# Design review: a minibinder for the ATP phosphoribosyltransferase regulatory subunit

A phenylalanine on a loop, with a tryptophan close by, is the landmark of this site on the ATP phosphoribosyltransferase regulatory subunit from Clostridiaceae. Around it lie acidic strand residues, several lysines and a glycine-containing loop. The binder is a helical protein of 67 residues. All structures and outcomes here are computed rather than measured, and every verdict on binding rests on a predicted score for the interface.

Target sequence: MIKCNKLVYKIKGVIKISNVIPEGTRDFTIDECIKRRRIVDKVTDIFDKWGYSEISTPTIEYYETFNHKSQSLKEEEMYKFFDNRGRILVLRPDMTVPVARMINTKFRDISLPVKLYYSEKVFRVHEILEGKKNEYLDCGIEFVGLDGKNIDLEVLVTAIETLKAIGNKKFKIEIGNVNISKAALSGIGINGVEKKVIMNLINNKSLISLKEALELLDISEENKEFLNKLPWLFGGYEMIEKAKQLSVNKNMTESIIYLEDLYLSLKELGYEKYITVDLSMVPRVDYYSGIIFKGYIDGIGKAILRGGRYNGLLKNFGQDKPAIGFSIDINELININYNNKNKYLEVTIDNNNPISMLKEAIIKTNEGKRVNIKYKNK

Starting binder: GSEEKREKRAYARSYVKRLLIEYGVASDAEADANRKMEEYLNIPGHRRFAYRRFRRLFGDGSEDDDD

Backbone model:
């Protein structure tokens, strides 16, 4: 069998191995690159107008920068390699952690708040699944140094305005507060392993398994009722009111009211049509603390914007500073229809004298035109 | 007509499938995703849940779930 497989490869020598790219990667065509650049320009223009300044971090980072107990990204999800001294290097799997590292060094003497944005590639290893990407282009913002509703509101407005600027499709931002689920699971008589099981069932929307797991736990019927209803608490303002009626403790009620205040502020700004709430949102990364949100664009059936408040992350780098941010998966947006007008008027240069053609091309390009020089077969 | 209604249902099912992949109920593999989606949706409470989420994210928000 192995011998037959090698022979099949030789017979099909028209398909050269050197013409293959790694799984989870892709080439981008001319049209795709034009679309991507226009999307990035729209996104980063919004960030710039809202007072964010661009930074860049190394593509290659030390593994230790991402090796923290509170981090949920696993070692096997990172591309790893070694430097000449045998230290473990990674291709960065996100931008939030590198920015947090940079804040502790390059921004120690800069007055807060610091508003930063990036447009950078990130890399993740996916075990077996077809169709998953291993290379992403993330455009995002990080707002460092201030906490509170008004900052959370500004960042949410920035996310909404960014999705508006991408254009031509309906979108929704789904908003939650991780403190709601944390309060629901706190002090009810379950251990850390049981909390993780319940949080995973809520995250996976495994409604029957959740009900069965809760029946096996020695917790009050009031807590069981709330936790079974929690995955259903998504929608408009009416779901916030319902959640307040179902709340079983003061910390949960305060967390729901925080989300309510944000919702009503967004409504007052005229943004109610762009938002929905989900009171059952749990973090995929452990450093989120407070609001968490996802953005969806019609025609793309998964979240393309992800963000939240992360007041605990900077402690890992020697700083105790609050922060909030979001990032956008740009490569998912390439297939959205929008106007692909050329940046420049195009002229064709077609004669038999190469020097004359280049002289004309020099003049035309200095005038701001795109040239198409056509050579004859001679 | 009835053909437009069928096309709208097909779009809704496609989006529900993508949401279930997002939630980790199914993988991106085509055969696994279709099988996991059908298993999930065959639980009556789950069907109502999944289509309500689709309508909240991608619908106009005015229609009730009466599938």
């Amino acid at each position: 069998m192995i011998k037959c497989n090698k022979l099949v490869y030789k017979i099909k020598g028209v398909i050269k191995i050197s013409n293959v790219i790694p799984e989870g990667t892709r080439d981008f065509t001319i049209d795709e690159c034009i679309k991507r650049r226009r999307i990035v320009d729209k996104v980063t223009d919004i960030f710039d107008k809202w007072g964010y300044s661009e930074i860049s971090t190394p593509t290659i980072e030390y593994y230790e920068t991402f090796n923290h107990k509170s981090q949920s990204l696993k070692e096997e999800e990172m591309y790893k390699f070694f430097d000449n001294r045998g230290r473990i290097l990674v291709l960065r799997p996100d931008m939030t952690v590198p920015v947090a590292r940079m804040i502790n060094t390059k921004f120690r003497d800069i007055s807060l708040p610091v508003k930063l944005y990036y447009s950078e590639k990130v890399f993740r290893v996916h075990e077996i699944l077809e169709g998953k990407k291993n290379e992403y282009l993330d455009c995002g913002i990080e707002f460092v140094g201030l906490d509170g509703k008004n900052i959370d509101l500004e960042v949410l407005v920035t996310a909404i305005e960014t999705l508006k600027a991408i254009g031509n499709k309906k979108f929704k931002i789904e908003i939650g507060n991780v403190n709601i689920s944390k309060a629901a699971l706190s002090g009810i008589g379950i251990n850390g392993v049981e909390k993780k099981v319940i949080m995973n069932l809520i995250n996976n929307k495994s409604l029957i398994s959740l009900k069965e797991a809760l029946e096996l736990l020695d917790i009050s019927e009031e807590n069981k009722e709330f936790l079974n209803k929690l995955p259903w608490l998504f929608g408009g303002y009416e779901m916030i009111e319902k959640a307040k009626q179902l709340s079983v403790n003061k910390n949960m009620t305060e967390s729901i009211i925080y989300l309510e205040d944000l919702y009503l502020s967004l409504k007052e700004l005229g943004y109610e049509k762009y938002i929905t709430v989900d009171l059952s949102m749990v973090p995929r990364v452990d450093y989120y603390s407070g609001i968490i949100f996802k953005g969806y664009i019609d025609g793309i059936g998964k979240a393309i914007l992800r963000g939240g408040r992360y007041n605990g992350l900077l402690k890992n780098f020697g700083q105790d500073k609050p922060a909030i941010g979001f990032s956008i998966d740009i490569n998912e947006l390439i297939n959205i229809n929008y106007n692909n007008k050329n940046k420049y008027l195009e002229v064709t240069i077609d004669n038999n004298n190469p020097i004359s053609m280049l002289k004309e091309a020099i003049i035309k390009t200095n005038e701001g035109k795109r040239v198409n020089i056509k050579y004859k077969n001679k | 007509g009835s053909e437009e209604k069928r096309e709208k249902r097909a779009y809704a099912r496609s989006y529900v499938k993508r949401l279930l992949i997002e939630y980790g109920v199914a993988s991106d593999a085509e055969a696994d995703a279709n099988r996991k989606m059908e298993e999930y949706l065959n639980i009556p409470g789950h069907r109502r849940f999944a289509y309500r989420r689709f309508r909240r994210l991608f619908g106009d928000g005015s229609e009730d779930d009466d599938d």

## Round 1: Y40S

Binder Tyr40, in helix 2, hydrogen-bonds to the backbone of target Lys205. Its replacement with serine is predicted to be tolerated, ranking about level with the start, and is not carried forward.

Ser40 has no lasting contact, and the binder shifts. Its Arg13 and Val16 find partners around target Glu212, while its Tyr15, Arg18 and Glu22 each give up a contact. These gains and losses may offset one another.

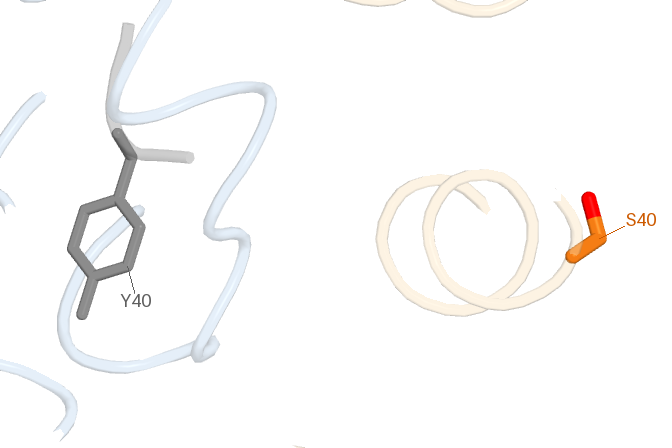
Y40S, with the old binder laid onto the new pose, the old side chain gray and the new one orange; target residues, otherwise blue, are too distant to appear. Throughout, dashed lines are the polar contacts of just the one model drawn; the text goes by what most predictions agree on, which may be fewer bonds.

## Round 2: Y40E + R53L + R56Q

Along with Tyr40, this round changes two arginines in binder helix 3. Arg53 forms salt bridges with target Glu174 and Asp278, rests against Phe234 and lies near the like charge of Lys205. Binder Arg56 touches target Gly235 and hydrogen-bonds to Thr276.

The variant is a poorer predicted binder than the start, and its placement is uncertain. Leucine cannot pair with the two acids, a plausible cost, although no single replacement can be blamed.

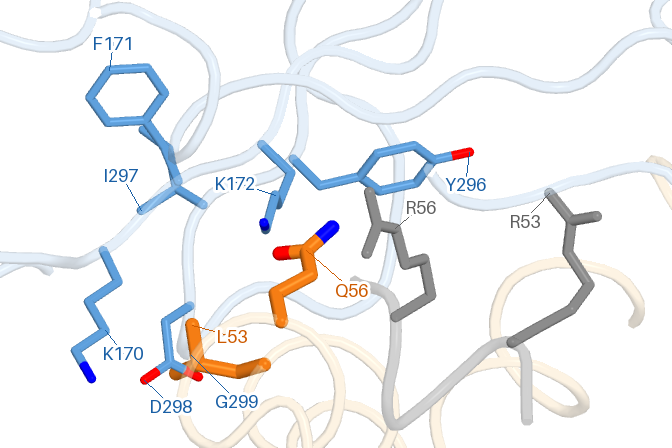
R53L + R56Q laid onto the earlier design's pose, with target Lys170, Phe171, Lys172, Tyr296 and Asp298.

## Round 3: R52F + R53H + R56Q

Binder Arg52 lies against target Phe234 and hydrogen-bonds to its backbone. It changes together with Arg53, the partner of the target's acid pair, and Arg56, the partner of target Thr276.

The set is predicted to destabilize the complex relative to the start. No reliable pose emerges. Phenylalanine has no side-chain hydrogen-bond donor and histidine is mostly uncharged, so lost polar contacts are a reasonable guess.

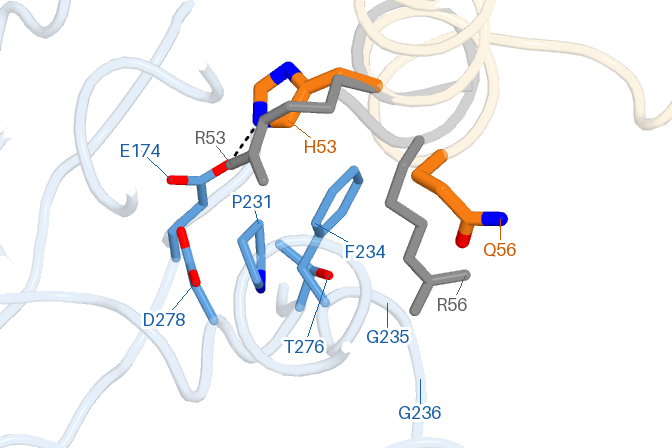
R53H + R56Q, with target Glu174, Phe234, Gly235, Thr276 and Asp278.

## Round 4: Y23F + R52P

Tyr23, in binder helix 1, leans on target Lys205, while binder Arg52 holds the backbone of target Phe234. Replacing both is predicted to diminish binding, and the start remains the best design so far.

The new contacts cannot be read with confidence. Proline removes the arginine's donors and tends to break helices, making it a likelier culprit than the missing tyrosine hydroxyl, though the two are not tested apart.

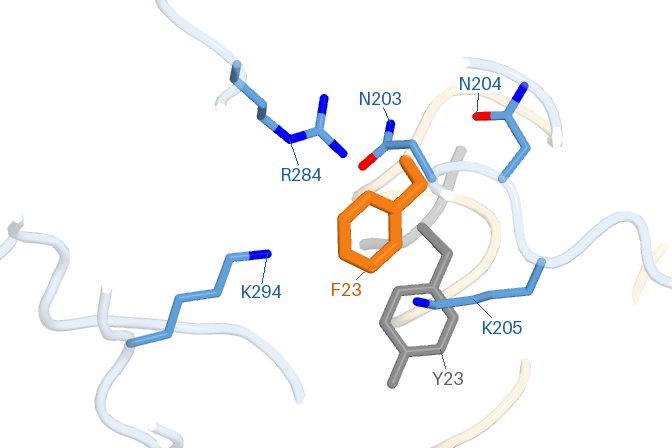
Y23F laid onto the earlier design's pose, with target Asn203, Asn204, Lys205, Arg284 and Lys294.

## Round 5: R48W + F58Y

In binder helix 3, Arg48 rests on target Trp232 and Phe58 against target Tyr296 and Asp298. The double replacement is inferior to the start by the score.

The binder has no dependable placement, so contacts offer no explanation. The bulky indole may fit poorly, or the added hydroxyl may be costly to bury.

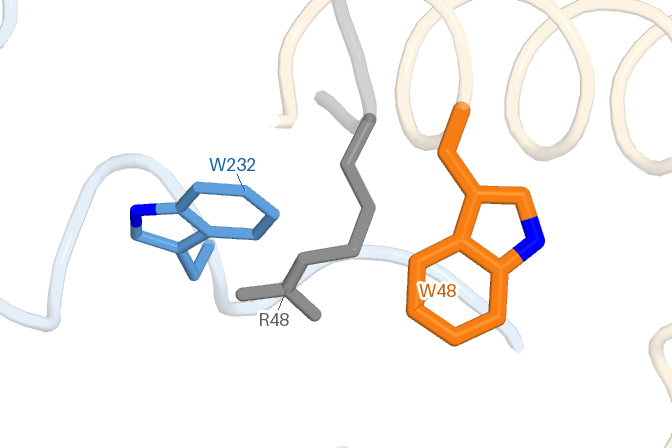
R48W laid onto the earlier design's pose, beside target Trp232.

## Round 6: L19R + F58L

Leu19, in binder helix 1, only grazes target Tyr296 and Gly301, whereas binder Phe58 sits against target Tyr296 and Asp298. This pair of replacements is predicted to be damaging, so the start is retained.

Again the pose is uncertain. Leucine offers less packing surface than the ring at position 58, and arginine puts a charge in a formerly nonpolar spot; either could contribute.

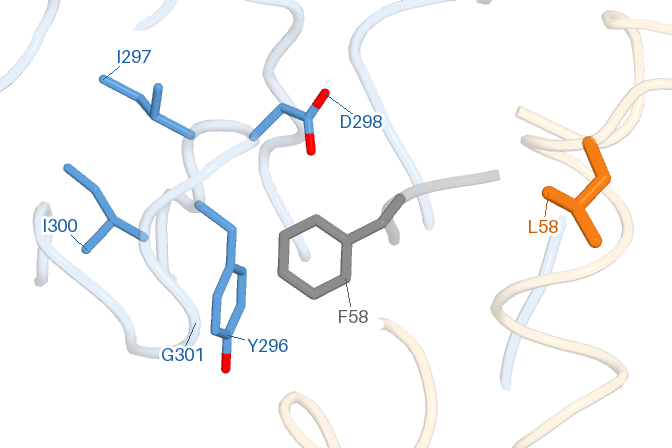
F58L laid onto the earlier design's pose, with target Tyr296, Ile297, Asp298, Ile300 and Gly301.

## Round 7: R56V

Binder Arg56 lies over target Gly235 and Thr276, hydrogen-bonding to the threonine. Valine in its place is predicted to boost binding greatly, and this variant becomes the best design so far.

Val56 loses the hydrogen bond but keeps both packing partners and adds target Phe234. Helix 1 adjusts too: binder Tyr11 gains a hydrogen bond to the backbone of target Gly299, and binder Tyr15 moves its own from there to target Ile300. A compact nonpolar group probably fits beside Phe234 better than a long, charged one. The glutamine tried earlier is polar, but it always came with other replacements and cannot be judged alone.

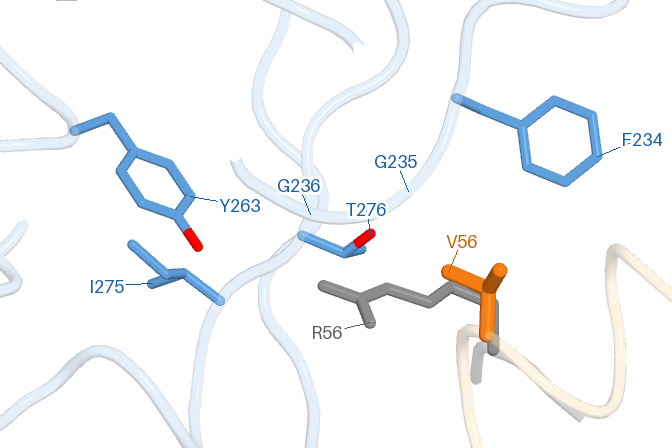
R56V, with target Phe234, Gly235, Gly236, Tyr263, Ile275 and Thr276.

## Round 8: Y11W + G45E

Tyr11, in binder helix 1, hydrogen-bonds to target Asp298 and the Gly299 backbone. Gly45, early in binder helix 3, just brushes target Trp232. Together the replacements are predicted to stabilize the complex, and both join R56V.

Trp11 lies on target Gly301 and hydrogen-bonds to the Ile300 backbone, where binder Tyr15 loses its hold. Glu45 meets target Leu207 and Trp232 and forms a salt bridge with Lys211. Elsewhere, binder Arg18 pairs with target Glu332. A flat ring should suit the exposed backbone at a glycine, and glutamate supplies both packing and a complementary charge, but their shares of the gain are unknown.

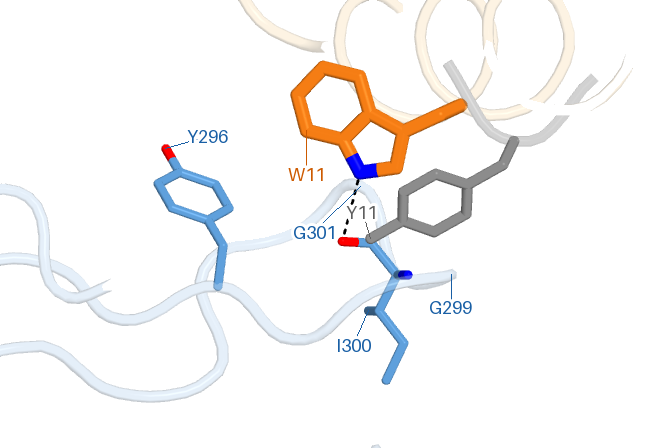
Y11W, with the old binder laid onto the new pose, near target Tyr296, Gly299, Ile300 and Gly301.

## Round 9: H46D + R52P

Both positions are in binder helix 3, and both combine packing with hydrogen bonds to the target's backbone: His46 at target Leu207 and Ile208, Arg52 at target Trp232 and Phe234. The variant is a far poorer predicted binder than the best design so far and is set aside.

It cannot be placed reliably. As in round 4, proline may distort the helix, and aspartate cannot donate a hydrogen bond as histidine can.

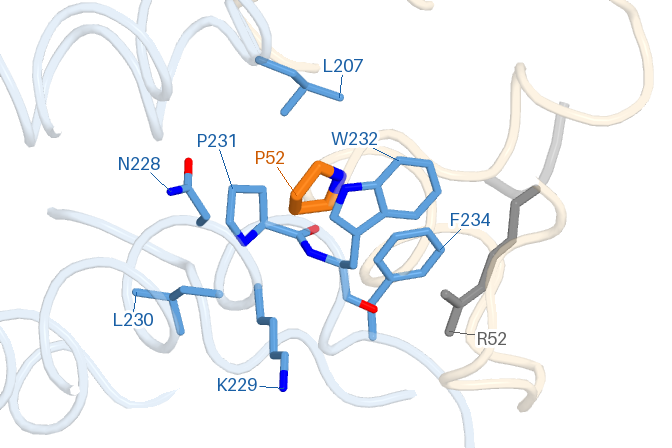
R52P laid onto the earlier design's pose, with target Leu207, Pro231, Trp232 and Phe234.

## Round 10: E7R + Y23T + R53K

Glu7, in binder helix 1, has no persistent partner. Binder Tyr23 now touches target Asn203, Asn204 and Arg284, and binder Arg53 still bridges target Glu174 and Asp278 beside Phe234. The combination is predicted to be advantageous, and all three replacements are carried forward.

Arg7 forms a salt bridge with target Asp298. Thr23 keeps the two asparagines but not the arginine, and Lys53 preserves the contacts of its predecessor. Binder Arg18, however, loses target Glu332 and sits near the like charges of Lys132 and Lys302. The charge reversal at position 7 is an appealing explanation for the net gain, but no variant isolates it.

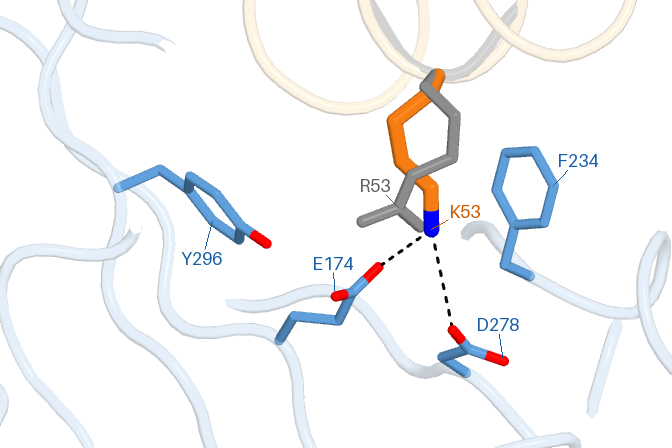
R53K, with target Glu174, Phe234, Asp278 and Tyr296.

## Round 11: T23Q + F49Q

Binder Thr23 touches target Asn203 and Asn204. Phe49, in binder helix 3, nestles among target Lys205, Leu207, Trp232 and Phe234. With glutamine at both positions, the variant is inferior by the score to the best design so far.

Gln23 loses target Asn203. Gln49 keeps the ring's neighbours and even adds a hydrogen bond to the backbone of target Pro231. That bond may not repay the cost of burying an amide in largely nonpolar surroundings, though position 23 could share responsibility.

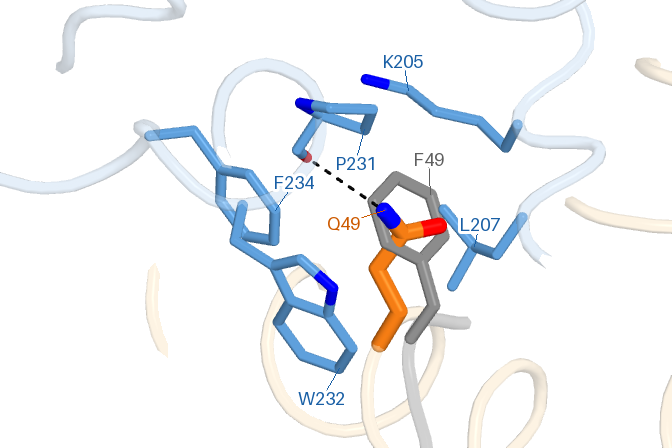
F49Q, with target Lys205, Leu207, Pro231, Trp232 and Phe234.

## Round 12: L19M + D28E + Y40Q

Binder Leu19 now rests on target Asn204 and Lys205. Asp28, in a binder loop, hydrogen-bonds to target His126 and touches Lys132, while binder Tyr40 lies along target Lys205 and bonds to its backbone. The replacements are predicted to diminish binding sharply, and none is kept.

Met19 retains its partners, but Glu28 only skims target Leu129 and Glu130, and Gln40 scarcely reaches target Lys205. Since serine at position 40 was tolerated, suspicion falls partly on the longer acid at 28. That earlier test used a different background and shifted the pose, however, so Tyr40 may matter here too.

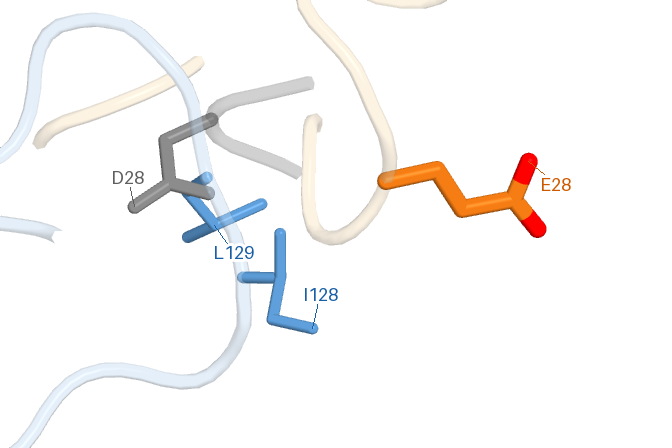
D28E, with the old binder laid onto the new pose, near target Ile128 and Leu129.

## Round 13: I21E + E45R + R52M

Ile21, in binder helix 1, makes glancing contact with target Lys132. Binder Glu45 pairs with target Lys211, and binder Arg52 bonds to the backbone of target Trp232 and Phe234. The set is predicted to destabilize the complex severely compared with the best design so far.

No trustworthy pose is available. Arg45 would plausibly repel target Lys211, and methionine cannot reproduce the hydrogen bonds of Arg52, but the effects are not separated.

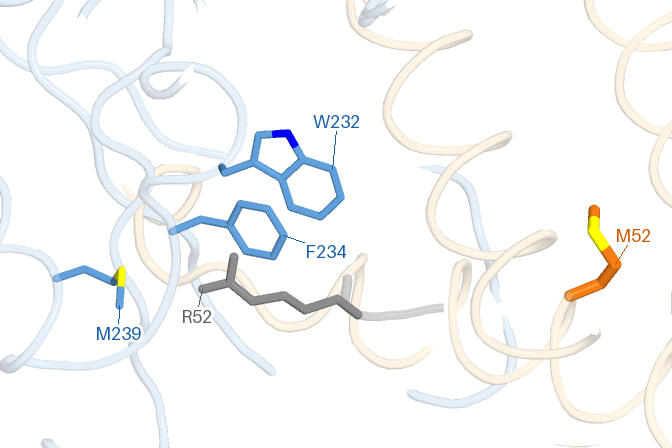
R52M laid onto the earlier design's pose, with target Trp232, Phe234 and Met239.

## The resulting design and what the target wants

The best design overall comes from round 10 and carries E7R + Y11W + Y23T + G45E + R53K + R56V. It is a far better predicted binder than the start, with a confidently modelled interface.

Final binder: GSEEKRRKRAWARSYVKRLLIETGVASDAEADANRKMEEYLNIPEHRRFAYRKFRVLFGDGSEDDDD

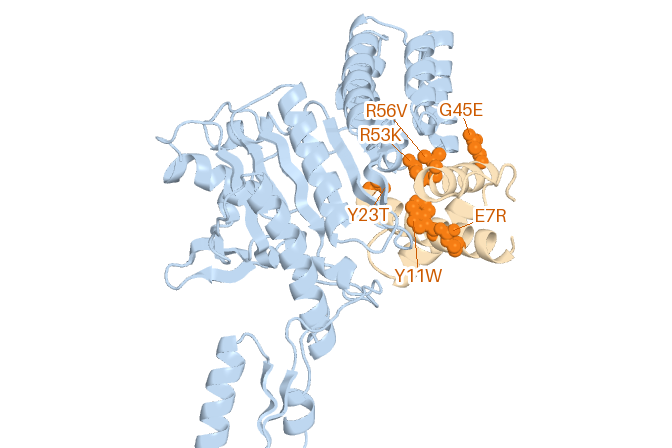
The whole final complex, with the target pale blue, the binder pale orange and side chains that differ from the start as orange spheres.

The predictions favor a binder whose helix 3 gathers around target Phe234. The firmest preference is for a compact nonpolar residue, valine, at binder position 56, the only gain traced to a single replacement. Grouped replacements suggest phenylalanine at 49 and 58, arginine at 52 and histidine at 46 for bonds to the target's backbone, a positive charge at 53 for target Glu174 and Asp278, and an acid at 45 for target Lys211.

Outside that helix, they favor a positive residue at binder position 7 facing target Asp298, tryptophan at 11 over target Gly301, and keeping binder Asp28 and Tyr40, while threonine suffices at 23. They weigh against proline in helix 3, removing the charges at 52 and 53, a polar residue at 49 and a positive one at 45, although each of these cautions comes from variants with several replacements.